A binder for this site on the Lactobacillaceae PTS lactose/cellobiose transporter subunit IIA faced a problem of mixed chemistry. The helices there presented greasy methionine, isoleucine and leucine side chains right beside polar and charged ones, and covering such a surface costs energy wherever a polar group loses water without gaining a partner.

The target sequence was: MEKSTKSQELISVSMQIIMHAGNAKNLASSAFEAAKTKNFKKAQEQIDSARSEITSAHNAQTNIIQSEAKGVVYDYSPLFAHAQDTLMTISSEMNNIERMIEVLKILFEKEENYNE

The starting nanobody (VHH) was: QLQLVETGGGLVKPGGSLRLSCVVSGFTYDDYYDAWVRQAPGKELEWVSSIFSKDGDTYYEDSVKGRFTISTDNAKNTLYLQMSSLKPEDTAVYYCMRIVLTTFLQLYWGQGTQVTVSS

Predicted starting complex, target first:
Amino acid sequence: MEKSTKSQELISVSMQIIMHAGNAKNLASSAFEAAKTKNFKKAQEQIDSARSEITSAHNAQTNIIQSEAKGVVYDYSPLFAHAQDTLMTISSEMNNIERMIEVLKILFEKEENYNE
Amino acid sequence: QLQLVETGGGLVKPGGSLRLSCVVSGFTYDDYYDAWVRQAPGKELEWVSSIFSKDGDTYYEDSVKGRFTISTDNAKNTLYLQMSSLKPEDTAVYYCMRIVLTTFLQLYWGQGTQVTVSS
Repeated sequence: MEKSTKSQELISVSMQIIMHAGNAKNLASSAFEAAKTKNFKKAQEQIDSARSEITSAHNAQTNIIQSEAKGVVYDYSPLFAHAQDTLMTISSEMNNIERMIEVLKILFEKEENYNE
Repeated sequence: QLQLVETGGGLVKPGGSLRLSCVVSGFTYDDYYDAWVRQAPGKELEWVSSIFSKDGDTYYEDSVKGRFTISTDNAKNTLYLQMSSLKPEDTAVYYCMRIVLTTFLQLYWGQGTQVTVSS
């Protein structure tokens, strides 16, 4: 049975979403490790890179969304749905990591004040 | 815990060929995608090709279709990318990646191998 062009597009887009989201998670995790050792410049660079990856993941599915809005019908793809869920979950995790880095900055500033 | 190690990169002339290898060690999983991704200097990561462990189905980014072939040797736990008709635009660091499809998406990355296509 030959795969349709739309089915192959969904698998390709799913792989791209998973790749970008996964890299974003790794970058955000590394940023938090850098922040724990007060390397906030590196932490910010890695957060910026992770944000770029999240943007790329969203962009990978843009053509699918635009085609569907124009009337193209896609079959349900559990892999594509899982890729989208993964992207949203990692986006939320990344937002929380950014907040945790800000808390570390505040804590280290208070630590400095006490040691003066 | 999985470890992935890429080899086979190097300098080749346009039109040449290379075969990249990725040896995977560690825990064995039933369902996963193996993939090659690449990053050219100053550019975003680009997905190149994937293969599904269960049925061996392969997928390619449009710019490499007909030139690159992804394959596996399960006895050696090795992923391959056969690259032919190489172009200067293929110059990048190539990473192998395994996407394990369990409860959560788990990605495992290699260290990358440099491919340079230049006269």

All structures and binding effects below were computed, so experiments might tell a different story. Numbering runs sequentially along each chain and follows no antibody scheme. Every mutation was in the binder, and each trial was built on and compared with the current lead, initially the starting nanobody.

## Trial 1: Y33L and L107N

Combining Y33L in CDR1 with L107N in CDR3 reduced predicted binding. Y33 had rested against target M15 and L79, and L107 against target I18. The variant could not be placed reliably, so its contacts were unknown. Both mutations removed nonpolar surface, and either could have been responsible.

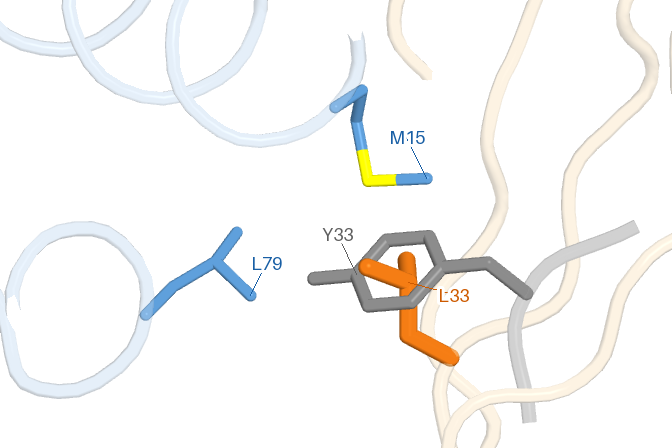
Y33L beside target M15 and L79, with the old side chain gray, the new one orange and target residues blue. In every panel, a dashed line is a polar contact in that particular model; the discussion ignores those that don't recur across predictions.

## Trial 2: Y33L

With Y33L alone, predicted binding was greatly reduced. Again no dependable pose emerged. Leucine is hydrophobic, but it probably could not span target M15 and L79 as the broad tyrosine ring had. Why the double mutant had suffered less was unclear.

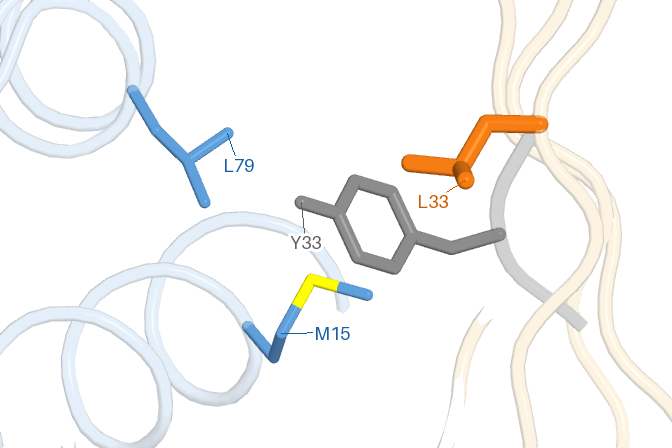
Y33L on its own, with target M15 and L79.

## Trial 3: Y59F

Y59F in CDR2 reduced predicted binding. The tyrosine had packed against target I11, and the variant's placement was too uncertain to read. Only the hydroxyl was removed, but it had no identified hydrogen bond to the target, so the contacts did not explain the loss.

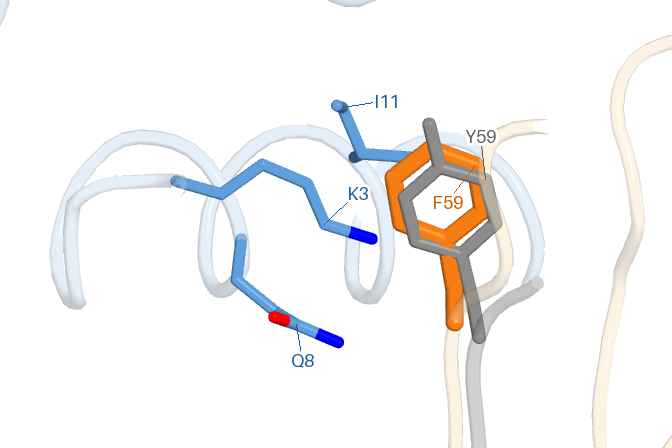
Y59F near target K3, Q8 and I11.

## Trial 4: S50V

S50V in CDR2 improved predicted binding, and this variant became the current lead. Serine had touched only target M15, whereas valine reached I11 too. A branched hydrocarbon plausibly suited these greasy neighbours better than a small hydroxyl group.

Elsewhere, binder L101 picked up target L79. Binder Y33 lost target M15, binder L45 lost target N23, and binder E44 gave up a hydrogen bond to target S56.

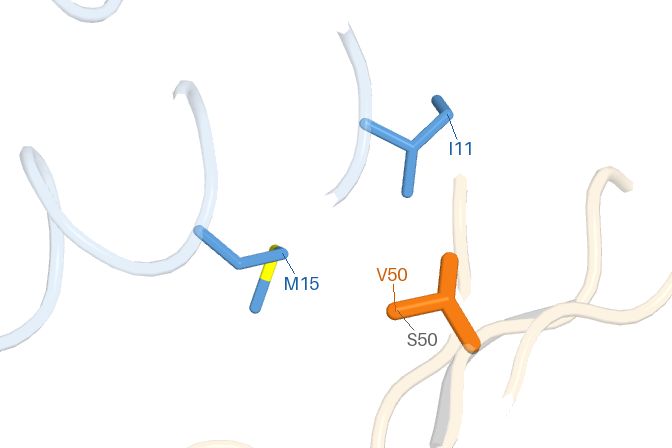
S50V with target I11 and M15, the old binder overlaid on the new pose.

## Trial 5: T103S

After T103S in CDR3, predicted binding was essentially unchanged, and threonine stayed. It had only grazed target H82, and serine made no lasting contact, so the missing methyl group probably had little to do. Binder L101 traded target L79 for H82.

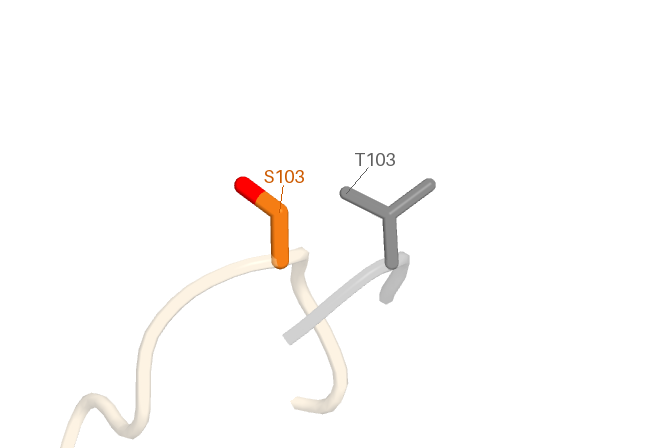
T103S, with no target residue near enough to be drawn.

## Trial 6: Y59L

Y59L left predicted binding about the same and was not kept. Tyrosine had by now contacted target K3, Q8 and I11, while leucine met Q8, I11 and S12. Binder Y33 lost target I11, and binder V50 lost both its partners. An aromatic ring seemed dispensable at position 59 in this background, which differed from the one used for Y59F.

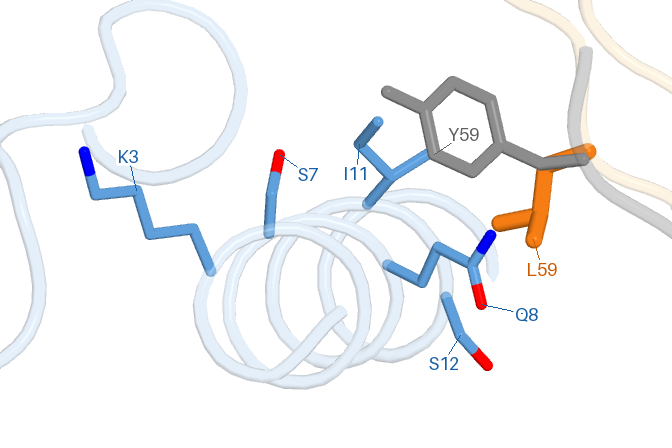
Y59L among target K3, S7, Q8, I11 and S12.

## Trial 7: L107T

L107T made no appreciable difference to predicted binding, so leucine remained. In the current lead it had merely brushed target I18, which suggested there was little to lose. Threonine found no steady partner, and binder L101 slipped off target L79.

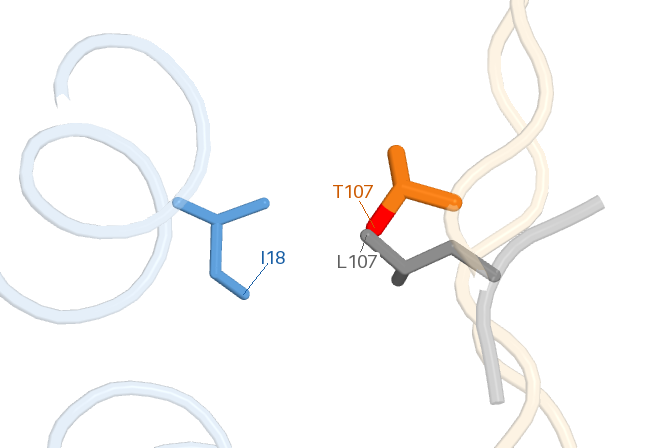
L107T next to target I18.

## Trial 8: I99R

I99R in CDR3 sharply reduced predicted binding. Isoleucine had sat against target M15 and L79, and the arginine variant gave no trustworthy pose. The likely problem was forcing a long, charged side chain into a hydrophobic patch that could not compensate for its lost water.

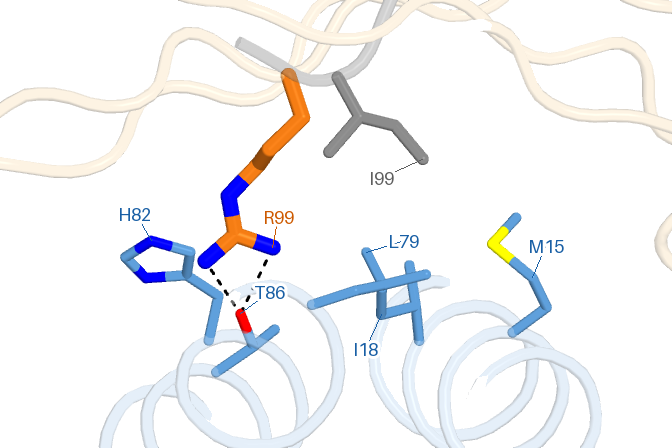
I99R with target M15, I18, L79, H82 and T86.

## Trial 9: D57E and L101W

When D57E in CDR2 was paired with L101W in CDR3, predicted binding was strongly reduced. D57 had contacted target K3, and L101 target L79, but the new contacts could not be assigned with confidence. Glutamate preserved the charge, making crowding by tryptophan the more natural suspect, although neither mutation was tested alone.

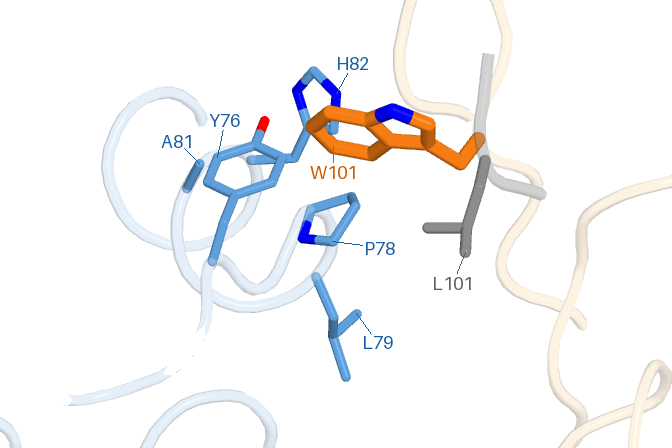
L101W overlaid on the earlier pose, near target Y76, P78, L79, A81 and H82.

## Trial 10: Y33F and T58Y

Y33F together with T58Y in CDR2 reduced predicted binding. The ring at position 33 kept target L79 but exchanged I11 for M15. Position 58 lost its backbone hydrogen bond to target K3 and made no steady replacement.

Binder W47 gained a hydrogen bond to target S12, while binder V50, Y59 and I99 lost target I11, Q8 and M15, respectively. That looser packing may have mattered, but it could not be pinned on either mutation.

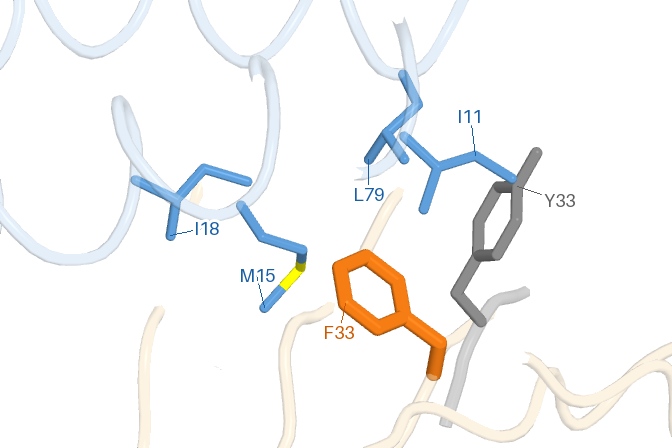
Y33F with target I11, M15, I18 and L79.

## Trial 11: V50A and F104T

With V50A and the CDR3 mutation F104T, predicted binding was reduced. Alanine kept target M15 but fell short of I11, and threonine lost the phenylalanine's faint contact with target H82. New contacts from binder Y33, W47 and I99 did not compensate. Too little bulk at position 50 would fit the earlier serine result, though F104T may have contributed.

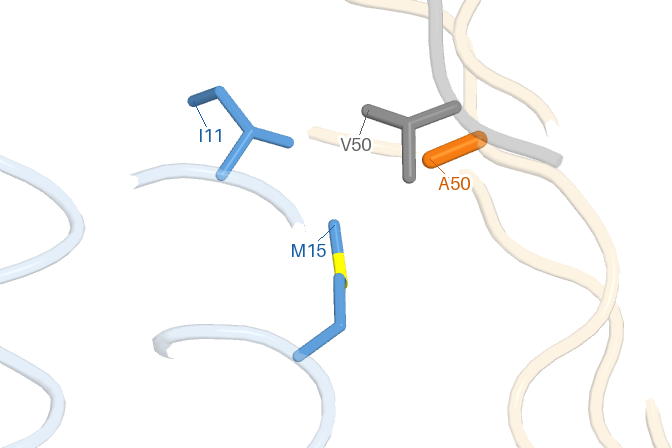
V50A facing target I11 and M15.

## Trial 12: V50L

V50L left predicted binding effectively unchanged, and valine was retained. Leucine covered the same target pair, I11 and M15, while binder Y59 lost target Q8 and binder L101 lost target L79. The position apparently had room for another carbon but gained nothing overall from it.

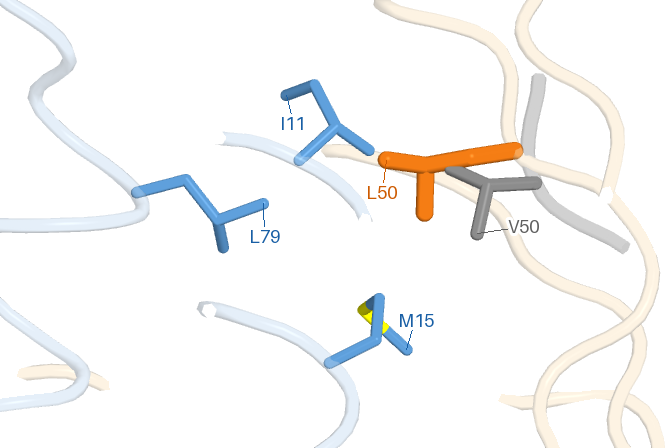
V50L beside target I11, M15 and L79.

## Trial 13: T58Y and F104S

T58Y plus F104S improved predicted binding, and both entered the current lead. Y58 exchanged the backbone hydrogen bond to target K3 for glancing contacts with target M1 and K3. Where phenylalanine had skimmed only target H82, serine lay lightly against H82, D85, T86 and T89.

Binder D57 formed a salt bridge with target K3, and binder W47 and Y59 gained target I11 and S7, respectively. Binder V50 lost target I11, and binder L105 lost target H82. A smaller residue may have let CDR3 settle along the helix, but the two mutations' effects could not be separated.

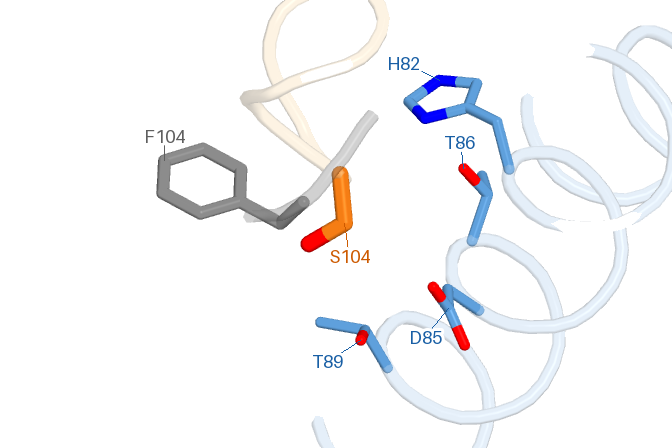
F104S with target H82, D85, T86 and T89, the old binder overlaid on the new pose.

## Trial 14: Y58T and S104H

The reversion Y58T, made alongside S104H, reduced predicted binding. T58 just reached target K3, and histidine kept only a marginal contact with target H82. Binder Y59 lost its packing and hydrogen bond with target S7, binder L105 moved from target T89 to T86, and binder V50 regained target I11. A ring as large as histidine's may have fitted poorly, though the reversion clouded that reading.

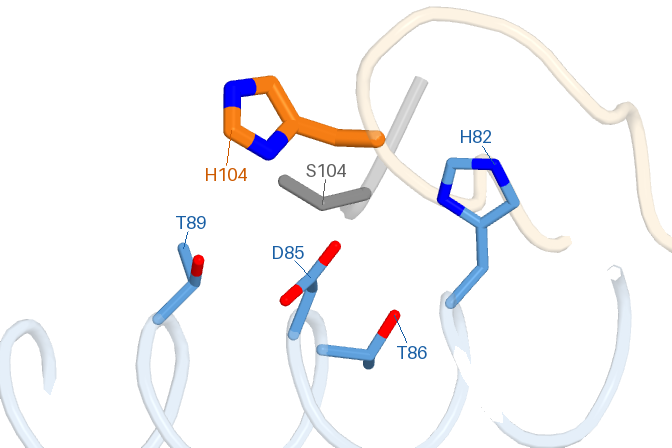
S104H near target H82, D85, T86 and T89.

## Trial 15: S104P

S104P improved predicted binding and was carried forward. Proline packed against target T86 and T89, which serine had only brushed. The binder T102 backbone now hydrogen-bonded to target H82, and binder T103 to target H82 and D85.

Proline restricts the backbone, so it may have held the loop in a shape suited to these polar partners. The gain came despite binder L45 leaving target M19, binder I99 leaving target L79, and binder Y59 losing its hydrogen bond to target S7.

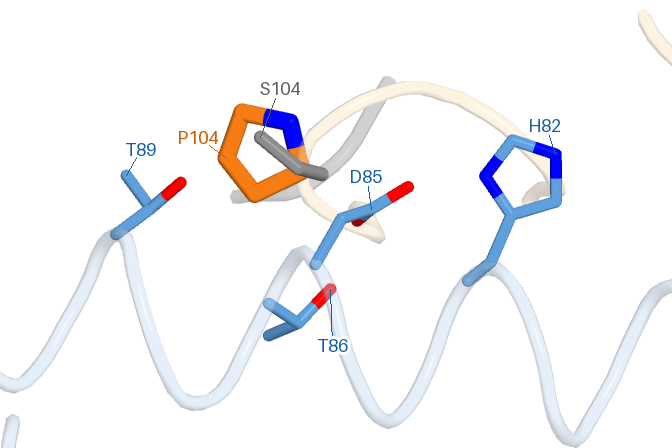
S104P alongside target H82, D85, T86 and T89.

## Trial 16: Y59S

Following Y59S, predicted binding was reduced. Tyrosine had covered target S7, Q8 and I11, whereas serine kept only I11, probably for lack of reach. Binder Y60 also lost its backbone hydrogen bond to target Q8, and binder L101 lost target H82. Binder E44 came close to target E53, a potentially repulsive pairing.

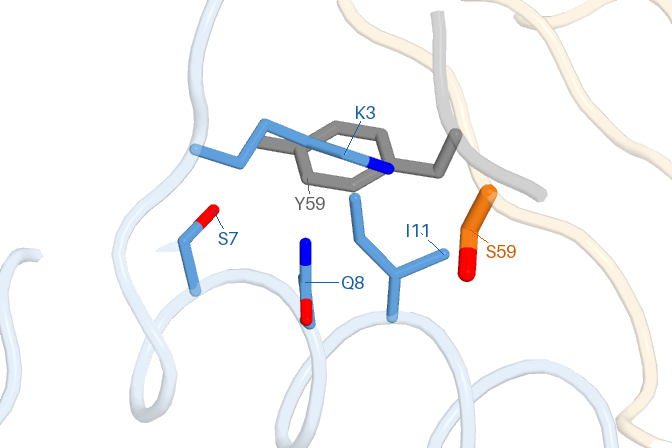
Y59S with target K3, S7, Q8 and I11.

## Trial 17: A35L

A35L in CDR1 greatly reduced predicted binding. Leucine pressed against target M15, which alanine had scarcely reached, but the whole binder shifted. Binder Y33 moved from target I11 and L79 to I18 and H82, and binder W47 lost target M19. The added bulk seemed to act as a wedge, gaining a local contact while displacing its neighbours.

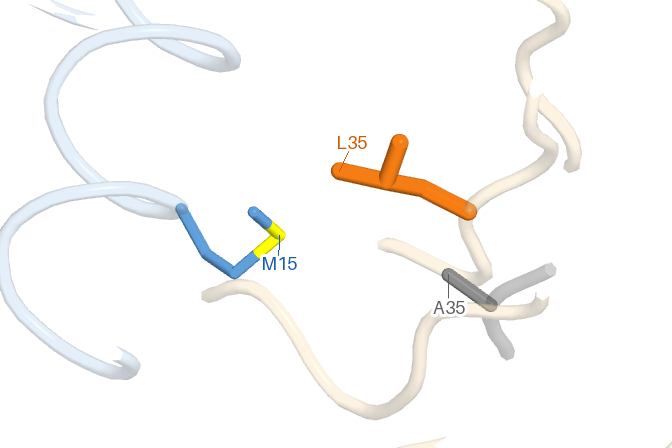
A35L next to target M15.

## Trial 18: D57F and L105K

D57F combined with L105K in CDR3 reduced predicted binding by a wide margin. Phenylalanine could not keep the salt bridge to target K3. L105 had packed against target I18, H82 and T86, with a backbone hydrogen bond to T86, whereas lysine only grazed target K25.

The binder changed position, bringing its Y33 onto target H82 and its F52 onto target L79 while shedding other contacts. Each mutation removed a chemically well-matched interaction, so either could have driven the loss.

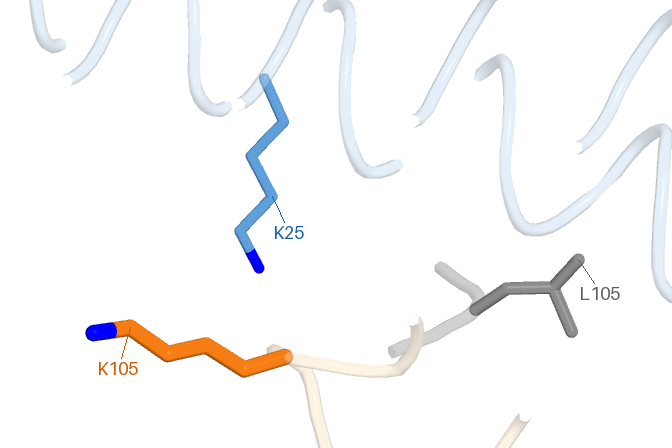
L105K with target K25, the old binder overlaid on the new pose.

## Trial 19: P104H and Q106R

With P104H and Q106R in CDR3, predicted binding was severely reduced. Histidine replaced proline's packing against target T86 and T89 with a slight touch on T89. Binder T103 lost its hydrogen bonds to target H82 and D85, and binder L101 lost target L79, although binder Y59 regained its bond to target S7. Position 106 had no stable contact before or after, which pointed toward the loss of proline without excluding an effect of arginine.

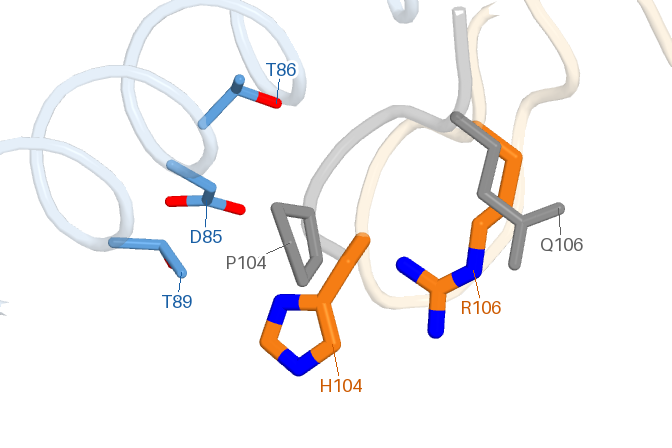
P104H and Q106R near target D85, T86 and T89.

## The overall best and what the target wants

The best design came from trial 15 and carried S50V, T58Y and F104P relative to the start. Its predicted binding was greatly improved over the starting nanobody, and its interface was modelled with confidence.

Its sequence was: QLQLVETGGGLVKPGGSLRLSCVVSGFTYDDYYDAWVRQAPGKELEWVSVIFSKDGDYYYEDSVKGRFTISTDNAKNTLYLQMSSLKPEDTAVYYCMRIVLTTPLQLYWGQGTQVTVSS

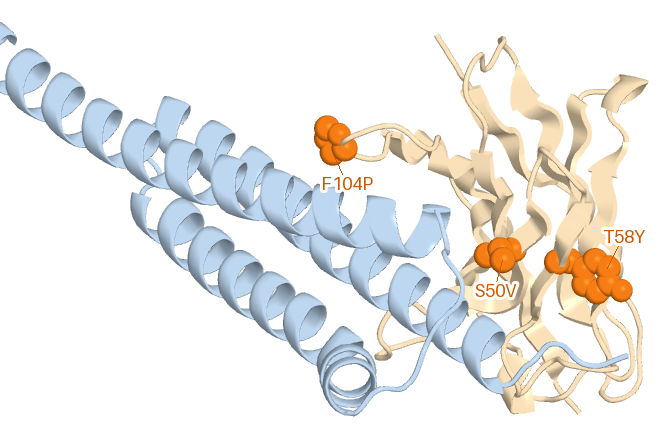
The whole final complex, with the target pale blue, the binder pale orange and side chains that differ from the start as orange spheres.

The predictions favored a hydrophobic centre, with binder Y33, V37, W47, V50, I99, L101 and L105 covering target I11, M15, I18, M19 and L79. Tyrosine was preferred at binder position 33, valine or leucine at 50, and isoleucine over arginine at 99. Position 59 did best with tyrosine, matched by leucine in one background, while phenylalanine and serine fell short.

Around that centre, the models favored binder D57 opposite target K3, and a proline at 104 against target T86 and T89, with the neighbouring loop hydrogen-bonded to target H82 and D85. Binder Y58 was never tested alone. Positions 103 and 107 tolerated small polar replacements, though only the loop without proline was tried.

The predictions argued against extra bulk at binder position 35, leucine at 33 and a positive charge at 99. Less directly, through paired mutations, they also argued against tryptophan at 101, histidine at 104, lysine at 105 and giving up the acid at 57.